The starting design is an antibody Fv that sits against a mostly helical face of its target, the DED domain of CASP8 and FADD-like apoptosis regulator from Pongo abelii. All structures and binding outcomes here come from a prediction model, not from experiment.

Target: DYRVLMAEIGEDLDKSDVSSLIFLMKDYMGRGKISKEKSFLDLVVELEKLNLVAPDQLDLLEKCLKNIHRIDLKTKIQK

Starting design: VH: QITLKESGPTLVKPTQTLTLTCTFSGFSLTTGGGSVSWIRQPPGKALEWLASIDAKDYKLYNPSLKSRLTVTKDTSKNQVVLTMTNMDPVDTATYYCAREMLIGFDYWGQGTLVTVSS VL: DIQMTQSPSSLSTSVGDRVTITCRASQDIRDELAWYQQKPGKAPKLLIYDASKLASGVASRFSGSGSGTDFTFTISSLQPEDVATYFCQQQYDYPLTFGQGTKLEIK

Predicted starting complex, target first:
Amino acid sequence: DYRVLMAEIGEDLDKSDVSSLIFLMKDYMGRGKISKEKSFLDLVVELEKLNLVAPDQLDLLEKCLKNIHRIDLKTKIQK
Amino acid sequence: QITLKESGPTLVKPTQTLTLTCTFSGFSLTTGGGSVSWIRQPPGKALEWLASIDAKDYKLYNPSLKSRLTVTKDTSKNQVVLTMTNMDPVDTATYYCAREMLIGFDYWGQGTLVTVSS
Amino acid sequence: DIQMTQSPSSLSTSVGDRVTITCRASQDIRDELAWYQQKPGKAPKLLIYDASKLASGVASRFSGSGSGTDFTFTISSLQPEDVATYFCQQQYDYPLTFGQGTKLEIK
Repeated sequence: DYRVLMAEIGEDLDKSDVSSLIFLMKDYMGRGKISKEKSFLDLVVELEKLNLVAPDQLDLLEKCLKNIHRIDLKTKIQK
Repeated sequence: QITLKESGPTLVKPTQTLTLTCTFSGFSLTTGGGSVSWIRQPPGKALEWLASIDAKDYKLYNPSLKSRLTVTKDTSKNQVVLTMTNMDPVDTATYYCAREMLIGFDYWGQGTLVTVSS
Repeated sequence: DIQMTQSPSSLSTSVGDRVTITCRASQDIRDELAWYQQKPGKAPKLLIYDASKLASGVASRFSGSGSGTDFTFTISSLQPEDVATYFCQQQYDYPLTFGQGTKLEIK
């Protein structure tokens, strides 16, 4: 379930992880704007508004999790 | 301006341990995304990724070489250090450090040739 | 491990010609492929990322296409300064792996 998966990932990421994800995504957001003091779930909502994340569109999250070396979380998404 | 530079010995003998230091400027590994990686290229051959380390000290190693590699960092000095044990003549290569971002390895050092010979 | 196979291994052509280099991945890597240029004695330079997107500061004569397992790198009109070896690299999974390279020369 998509919502359960996002919640589980969010529990495993701290604020610095979320900041890293936001930093990495700047090249993909164009002129999109995401506040730096957000939880992972808040980030997901913003990315959904920008059409960068959807239940059938998780490749950007996978790329980011791979890049911060959370291969375990990338694998969790791929299931 | 982002730069990286490799330093260390250029000649080592078989069985010795190689220690290389990457010193970089224009970015840091304190917080934020990205990582610094070590990649080598034997003369006339393909590049081979060795190891990566990010701001949170998460480390990844090429499984074929994992038992021989250690990567560490000193964020206050903007340095990343690669240690490779039990060097062999087949390990002769140019060793690069590079910054790894989502788009790929966007900045590379000039490389340092390490020759493994008796 | 994901194997990357380039074709051709070398290519000799004329200034102004269109150059095409291909890269095949041993499994589906989506669009997670980069192309690099490496001149003799120099470090590689990133040209293309996500299979088709031009890196900052890279000339528009360079382009890339493809997804899945088959990828193409193109120089629309070869210039003298483009003499180099070109590498593909998959970014889909660790260990990160590179193609063996294509050496491009001018006739």

Residues are numbered sequentially along each chain. Heavy-chain M101 and L102, in CDR-H3, lie against a patch around target F23, L24 and Y28, while CDR-H2 gathers around target H69 and reaches D14 and D17. The light chain sets acidic side chains against target K63, K66 and K74. Each variant is built on the baseline, the best design so far, and compared with it.

## Heavy-chain L102Y

What happens when heavy-chain L102 becomes a larger, aromatic tyrosine?

Result: Predicted affinity is about the same, and the baseline stays. Leucine nestles among target L24, Y28, K63, C64 and N67, whereas tyrosine lies against K66 and N67 in a shifted pose. New contacts from heavy-chain S35 to target H69 may offset the losses.

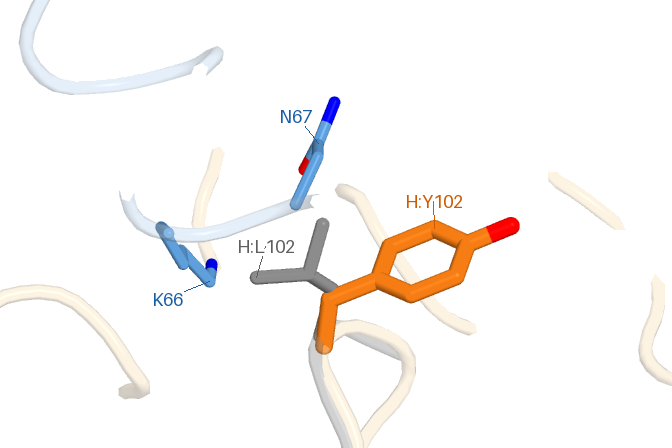
Heavy-chain L102Y with the old binder laid onto the new pose, showing the old side chain in gray, the new in orange, and target K66 and N67 in blue. In every panel, a dashed line is a polar contact in that particular model; the text goes by what most predictions agree on, which may be fewer bonds.

## Heavy-chain I103K and light-chain K53M

How does the design respond to gaining a lysine in CDR-H3 and losing one in CDR-L2?

Result: The pair leaves predicted affinity essentially unchanged and is dropped. Heavy-chain K103 forms a salt bridge with target D27, which isoleucine only grazes. Meanwhile, light-chain M53 gives up a faint contact with target Y28, and heavy-chain L102 comes away from target N67.

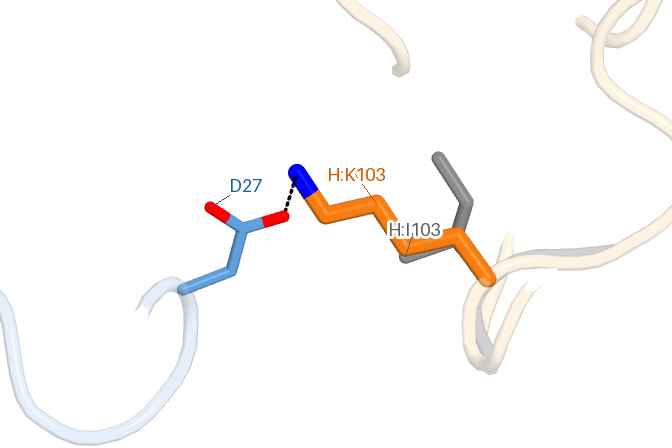
Heavy-chain I103K beside target D27.

## Heavy-chain F105L and light-chain L96E

Can a leucine and a glutamate matter at two positions with no lasting target contact?

Result: Predicted affinity is higher, and both changes enter the baseline. Light-chain E96 rests against target K66 and forms a salt bridge with it, while light-chain E32 loses its own bridge to that lysine. Heavy-chain L105 stays out of contact. The new charge pair is a plausible cause, but neither change is tested alone.

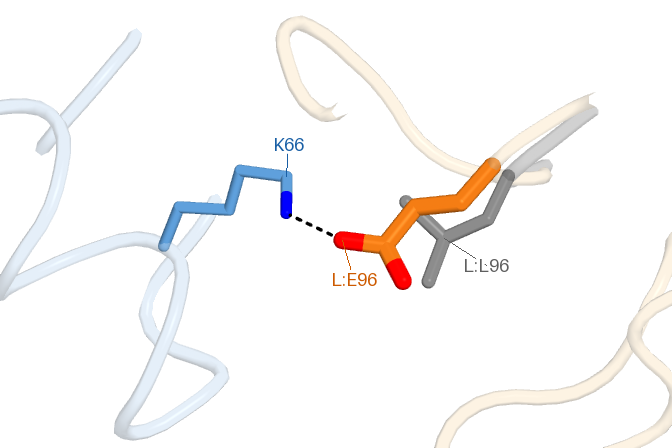
Light-chain L96E beside target K66.

## Light-chain D31E

What if light-chain D31 keeps its charge but grows by one carbon?

Result: There is no clear change in predicted affinity, so aspartate stays. Glutamate loses the salt bridge to target K63 and sits near the similarly charged D59. A new bridge between heavy-chain E100 and target K66 may compensate.

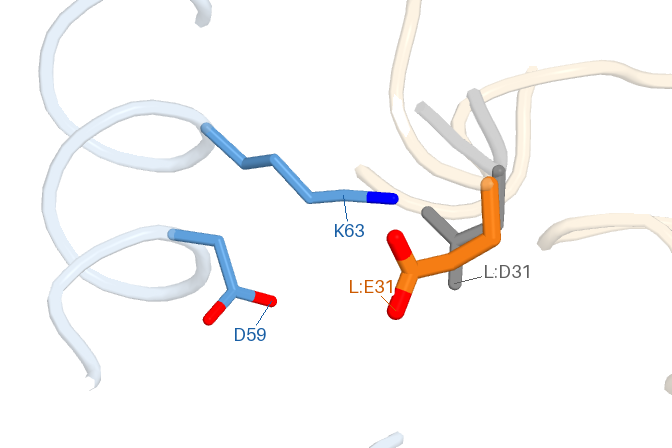
Light-chain D31E with target D59 and K63.

## Light-chain D31Q

And if the same position takes a neutral glutamine?

Result: Predicted affinity again holds level, and the baseline stands. Glutamine makes no lasting target contact, and other contacts rearrange. Both replacements give up the bridge to target K63 without evident cost, suggesting that this pairing is dispensable.

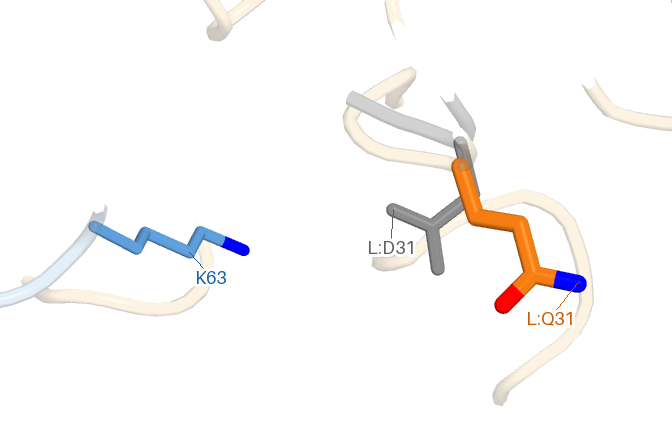
Light-chain D31Q with target K63.

## Heavy-chain E100Y

How does tyrosine compare with glutamate at heavy-chain position 100?

Result: Predicted affinity is lower, so glutamate is kept. It only brushes target K66 and N67, whereas tyrosine leans on K66 and hydrogen-bonds to it. However, heavy-chain Y58 loses its backbone hydrogen bond to target H69 and its contact with R70. Removing a negative charge beside a lysine may also cost more than the ring adds.

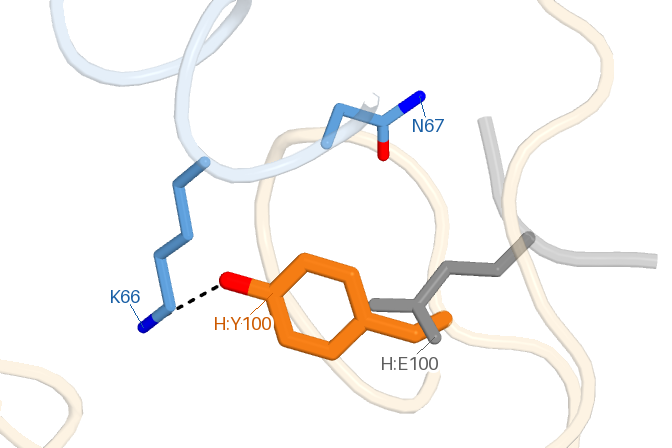
Heavy-chain E100Y near target K66 and N67.

## Heavy-chain G32H

What does a histidine do in place of this CDR-H1 glycine?

Result: It makes little difference to predicted affinity and is not adopted. Glycine's backbone hydrogen bond to target S20 gives way to histidine resting on target F23, apparently an even trade.

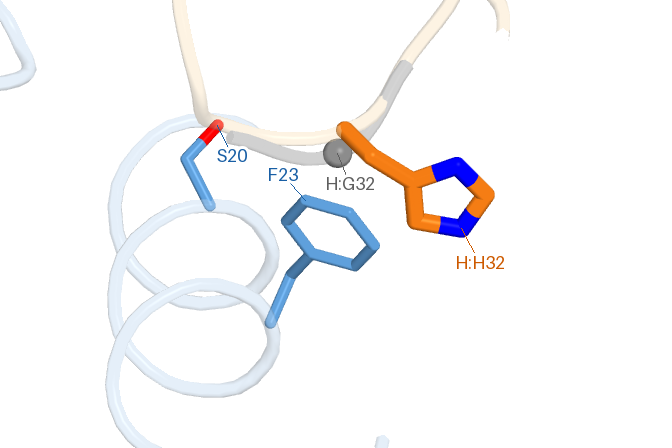
Heavy-chain G32H with target S20 and F23.

## Heavy-chain D54Y and L102S

What follows when CDR-H2 gains a bulky ring and CDR-H3 a small polar side chain?

Result: Predicted affinity is far lower, and both changes are discarded. In the baseline, heavy-chain D54 touches target H69, and heavy-chain L102 fills the site around target L24, Y28 and C64. The variant cannot be placed reliably, so its contacts explain nothing. Lost hydrophobic burial or crowding near target H69 could be responsible.

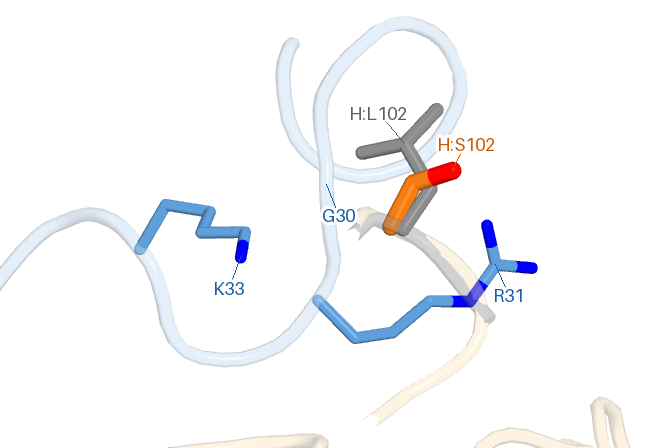
Heavy-chain L102S with target G30, R31 and K33, the old binder laid onto the new pose.

## Heavy-chain K56L and light-chain Y94D

What comes of exchanging a lysine for leucine and a tyrosine for aspartate?

Result: Predicted affinity is roughly unchanged, and neither change is kept. Heavy-chain L56 lacks lysine's salt bridges to target D14 and D17 and merely skims I68 and H69. Light-chain D94 loses tyrosine's contacts with target K66 and I71. The pose shifts, bringing heavy-chain T31 onto target F23 and heavy-chain I103 onto target Y28, which may make up the difference.

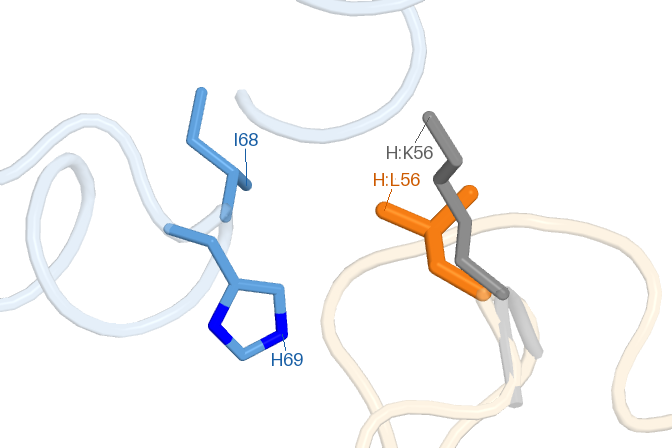
Heavy-chain K56L with target I68 and H69, the old binder laid onto the new pose.

## Heavy-chain G34D and S52N

How do larger polar residues fare at two small positions that scarcely reach the target?

Result: The variant has lower predicted affinity and is set aside. Heavy-chain D34 now meets target F23, and heavy-chain N52 touches and hydrogen-bonds to target H69. Yet heavy-chain Y58 loses its backbone bond to target H69 and its contact with R70. A carboxylate beside a nonpolar ring may be unfavorable, though the two changes cannot be separated.

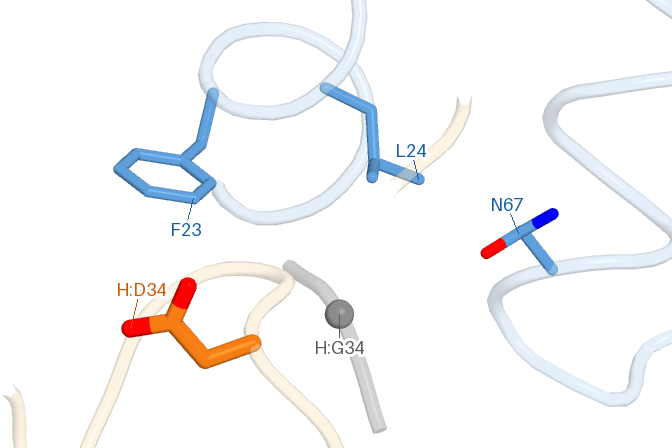
Heavy-chain G34D with target F23, L24 and N67.

## Light-chain Q91D

What is the effect of another acidic residue near target K66?

Result: Predicted affinity is far lower, and glutamine stays. Light-chain Q91 makes a backbone hydrogen bond to target K66, but with aspartate no trustworthy pose emerges, leaving the cause uncertain. Another negative charge may be too many where light-chain E96 already pairs with that lysine.

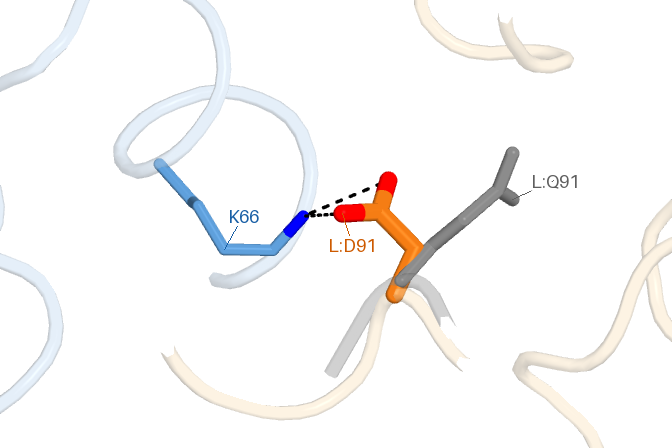
Light-chain Q91D with target K66.

## Heavy-chain L60V

Does it matter if heavy-chain L60 shortens to valine?

Result: Valine gives higher predicted affinity and joins the baseline. It keeps leucine's contact with target H69 but no longer reaches I71. Light-chain Y94 gains hydrogen bonds to target H69 and the backbone of K66, although heavy-chain Y58 loses its backbone bond to target H69. The smaller side chain may let its neighbors settle more favorably.

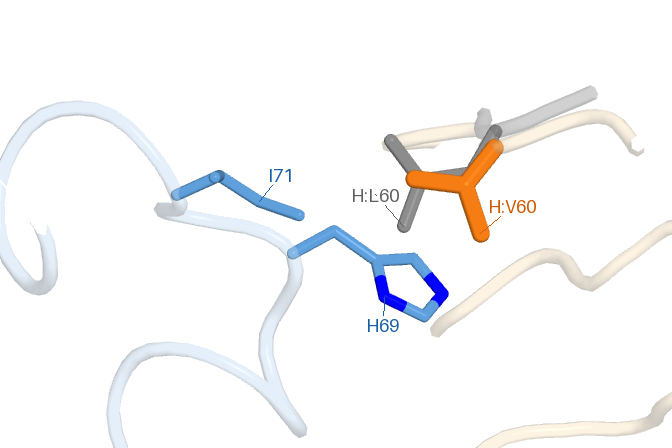
Heavy-chain L60V with target H69 and I71.

## Heavy-chain Y58R

What happens when this CDR-H2 tyrosine becomes a flexible, positively charged arginine?

Result: Predicted affinity is far higher, and the change is carried forward. Like tyrosine, arginine lies against target H69 and R70. It adds a salt bridge to target D17, a hydrogen bond to the backbone of I68, and a backbone hydrogen bond to H69. These gains seem to outweigh the nearby positive charge of target R70. Elsewhere, heavy-chain D54 settles against target I68, and heavy-chain E100 gains a backbone bond to target N67.

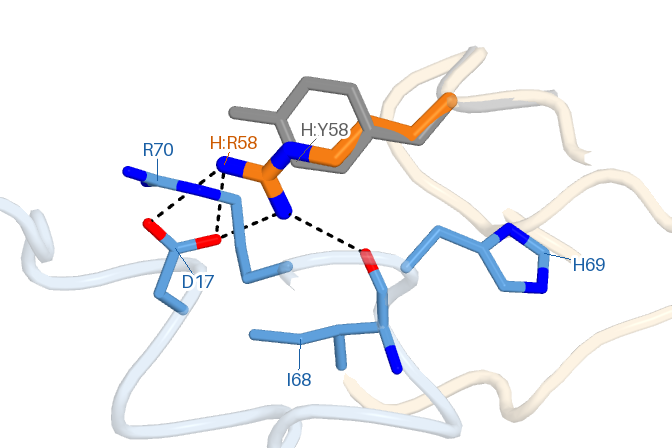
Heavy-chain Y58R among target D17, I68, H69 and R70.

## Heavy-chain V60L

With heavy-chain R58 in place, what does returning to leucine at position 60 do?

Result: The reversal lowers predicted affinity, so valine remains. Both residues touch target H69, but with leucine, heavy-chain S52, D54 and E100 lose their respective links to target H69, I68 and N67. Valine is thus favored in both backgrounds, probably through its effect on surrounding residues.

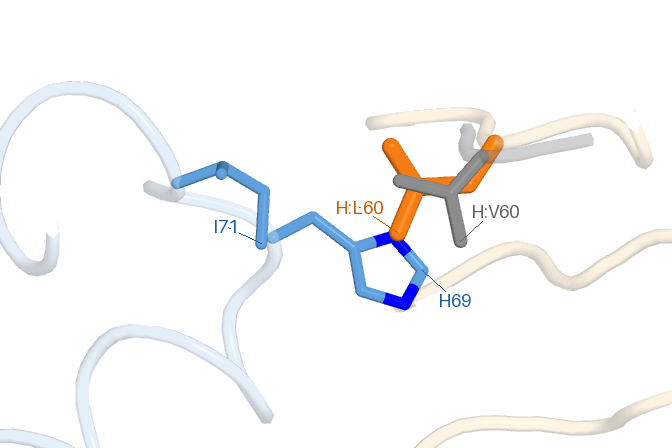
Heavy-chain V60L with target H69 and I71.

## Heavy-chain I53Y

What does an aromatic ring do in place of heavy-chain I53?

Result: Predicted affinity comes out lower, and isoleucine is retained. Either residue only grazes target H69, so direct contacts do not explain the outcome. Heavy-chain S52, D54 and E100 again lose those same links, suggesting that the ring disturbs how the loop sits.

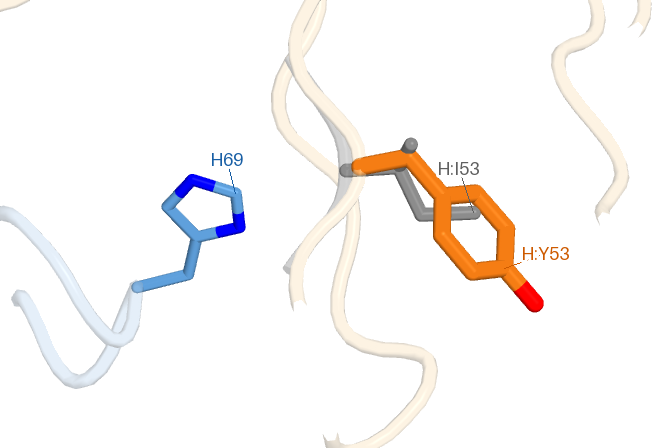
Heavy-chain I53Y near target H69.

## Heavy-chain M101T

How does a short, polar threonine compare with methionine in CDR-H3?

Result: Predicted affinity is slightly lower, and the baseline is unchanged. Methionine lies across target F23 and L24, which threonine hardly reaches. A longer nonpolar side chain probably covers this hydrophobic surface better.

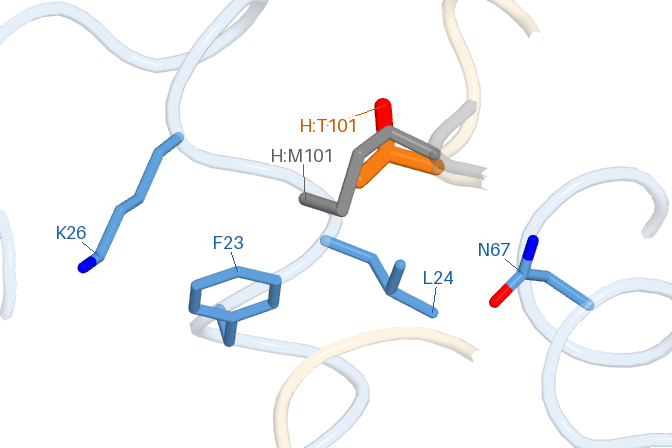
Heavy-chain M101T with target F23, L24, K26 and N67.

## Heavy-chain G34A and S52Q

What if heavy-chain positions 34 and 52 take alanine and glutamine?

Result: This pair has far lower predicted affinity and is rejected. Heavy-chain A34, like glycine, makes only glancing contact, while heavy-chain Q52 keeps serine's hydrogen bond to target H69 and also presses against it. Heavy-chain D54, R58 and E100 lose contacts with target I68, R70 and N67, respectively. Both variants that enlarge positions 34 and 52 fare worse, which suggests limited room at one or both.

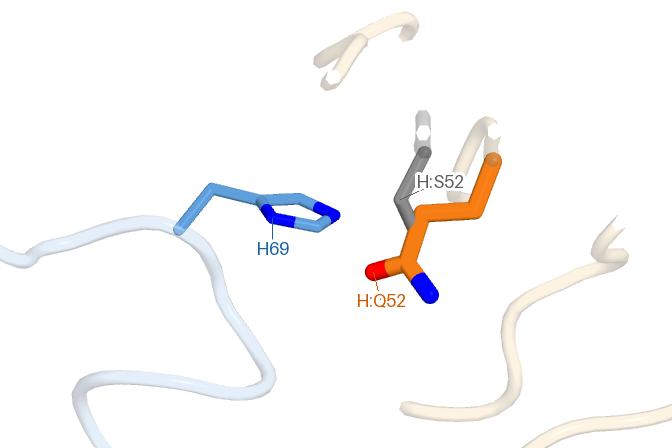
Heavy-chain S52Q beside target H69.

## What the predictions favor

The best design overall carries heavy-chain Y58R, L60V and F105L with light-chain L96E. Its predicted affinity is far higher than the starting design's, and its interface is modelled with confidence.

Final design: VH: QITLKESGPTLVKPTQTLTLTCTFSGFSLTTGGGSVSWIRQPPGKALEWLASIDAKDRKVYNPSLKSRLTVTKDTSKNQVVLTMTNMDPVDTATYYCAREMLIGLDYWGQGTLVTVSS VL: DIQMTQSPSSLSTSVGDRVTITCRASQDIRDELAWYQQKPGKAPKLLIYDASKLASGVASRFSGSGSGTDFTFTISSLQPEDVATYFCQQQYDYPETFGQGTKLEIK

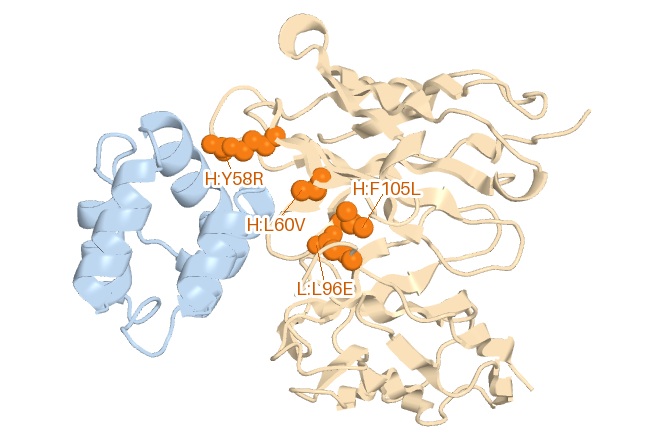
The whole final complex, with the target in pale blue, the binder in pale orange and the side chains that differ from the start as orange spheres.

Around target H69, the predictions favor arginine at heavy-chain 58, where it reaches both target D17 and the backbone of I68, and a compact valine at heavy-chain 60. Over target F23, L24 and Y28, they support keeping nonpolar heavy-chain M101 and L102, although tyrosine is tolerated at 102. At target K66, they favor keeping heavy-chain E100 and neutral light-chain Q91, and adding light-chain E96, whose benefit is seen only together with heavy-chain F105L. Light-chain 31 and heavy-chain 32 appear more forgiving.

The changes to avoid are aspartate at light-chain 91, tyrosine at heavy-chain 53 or 100, joint enlargement of heavy-chain G34 and S52, and heavy-chain D54Y combined with L102S. Several variants add a contact yet lose predicted affinity, so each new side chain is best judged together with what its neighbors gain or give up.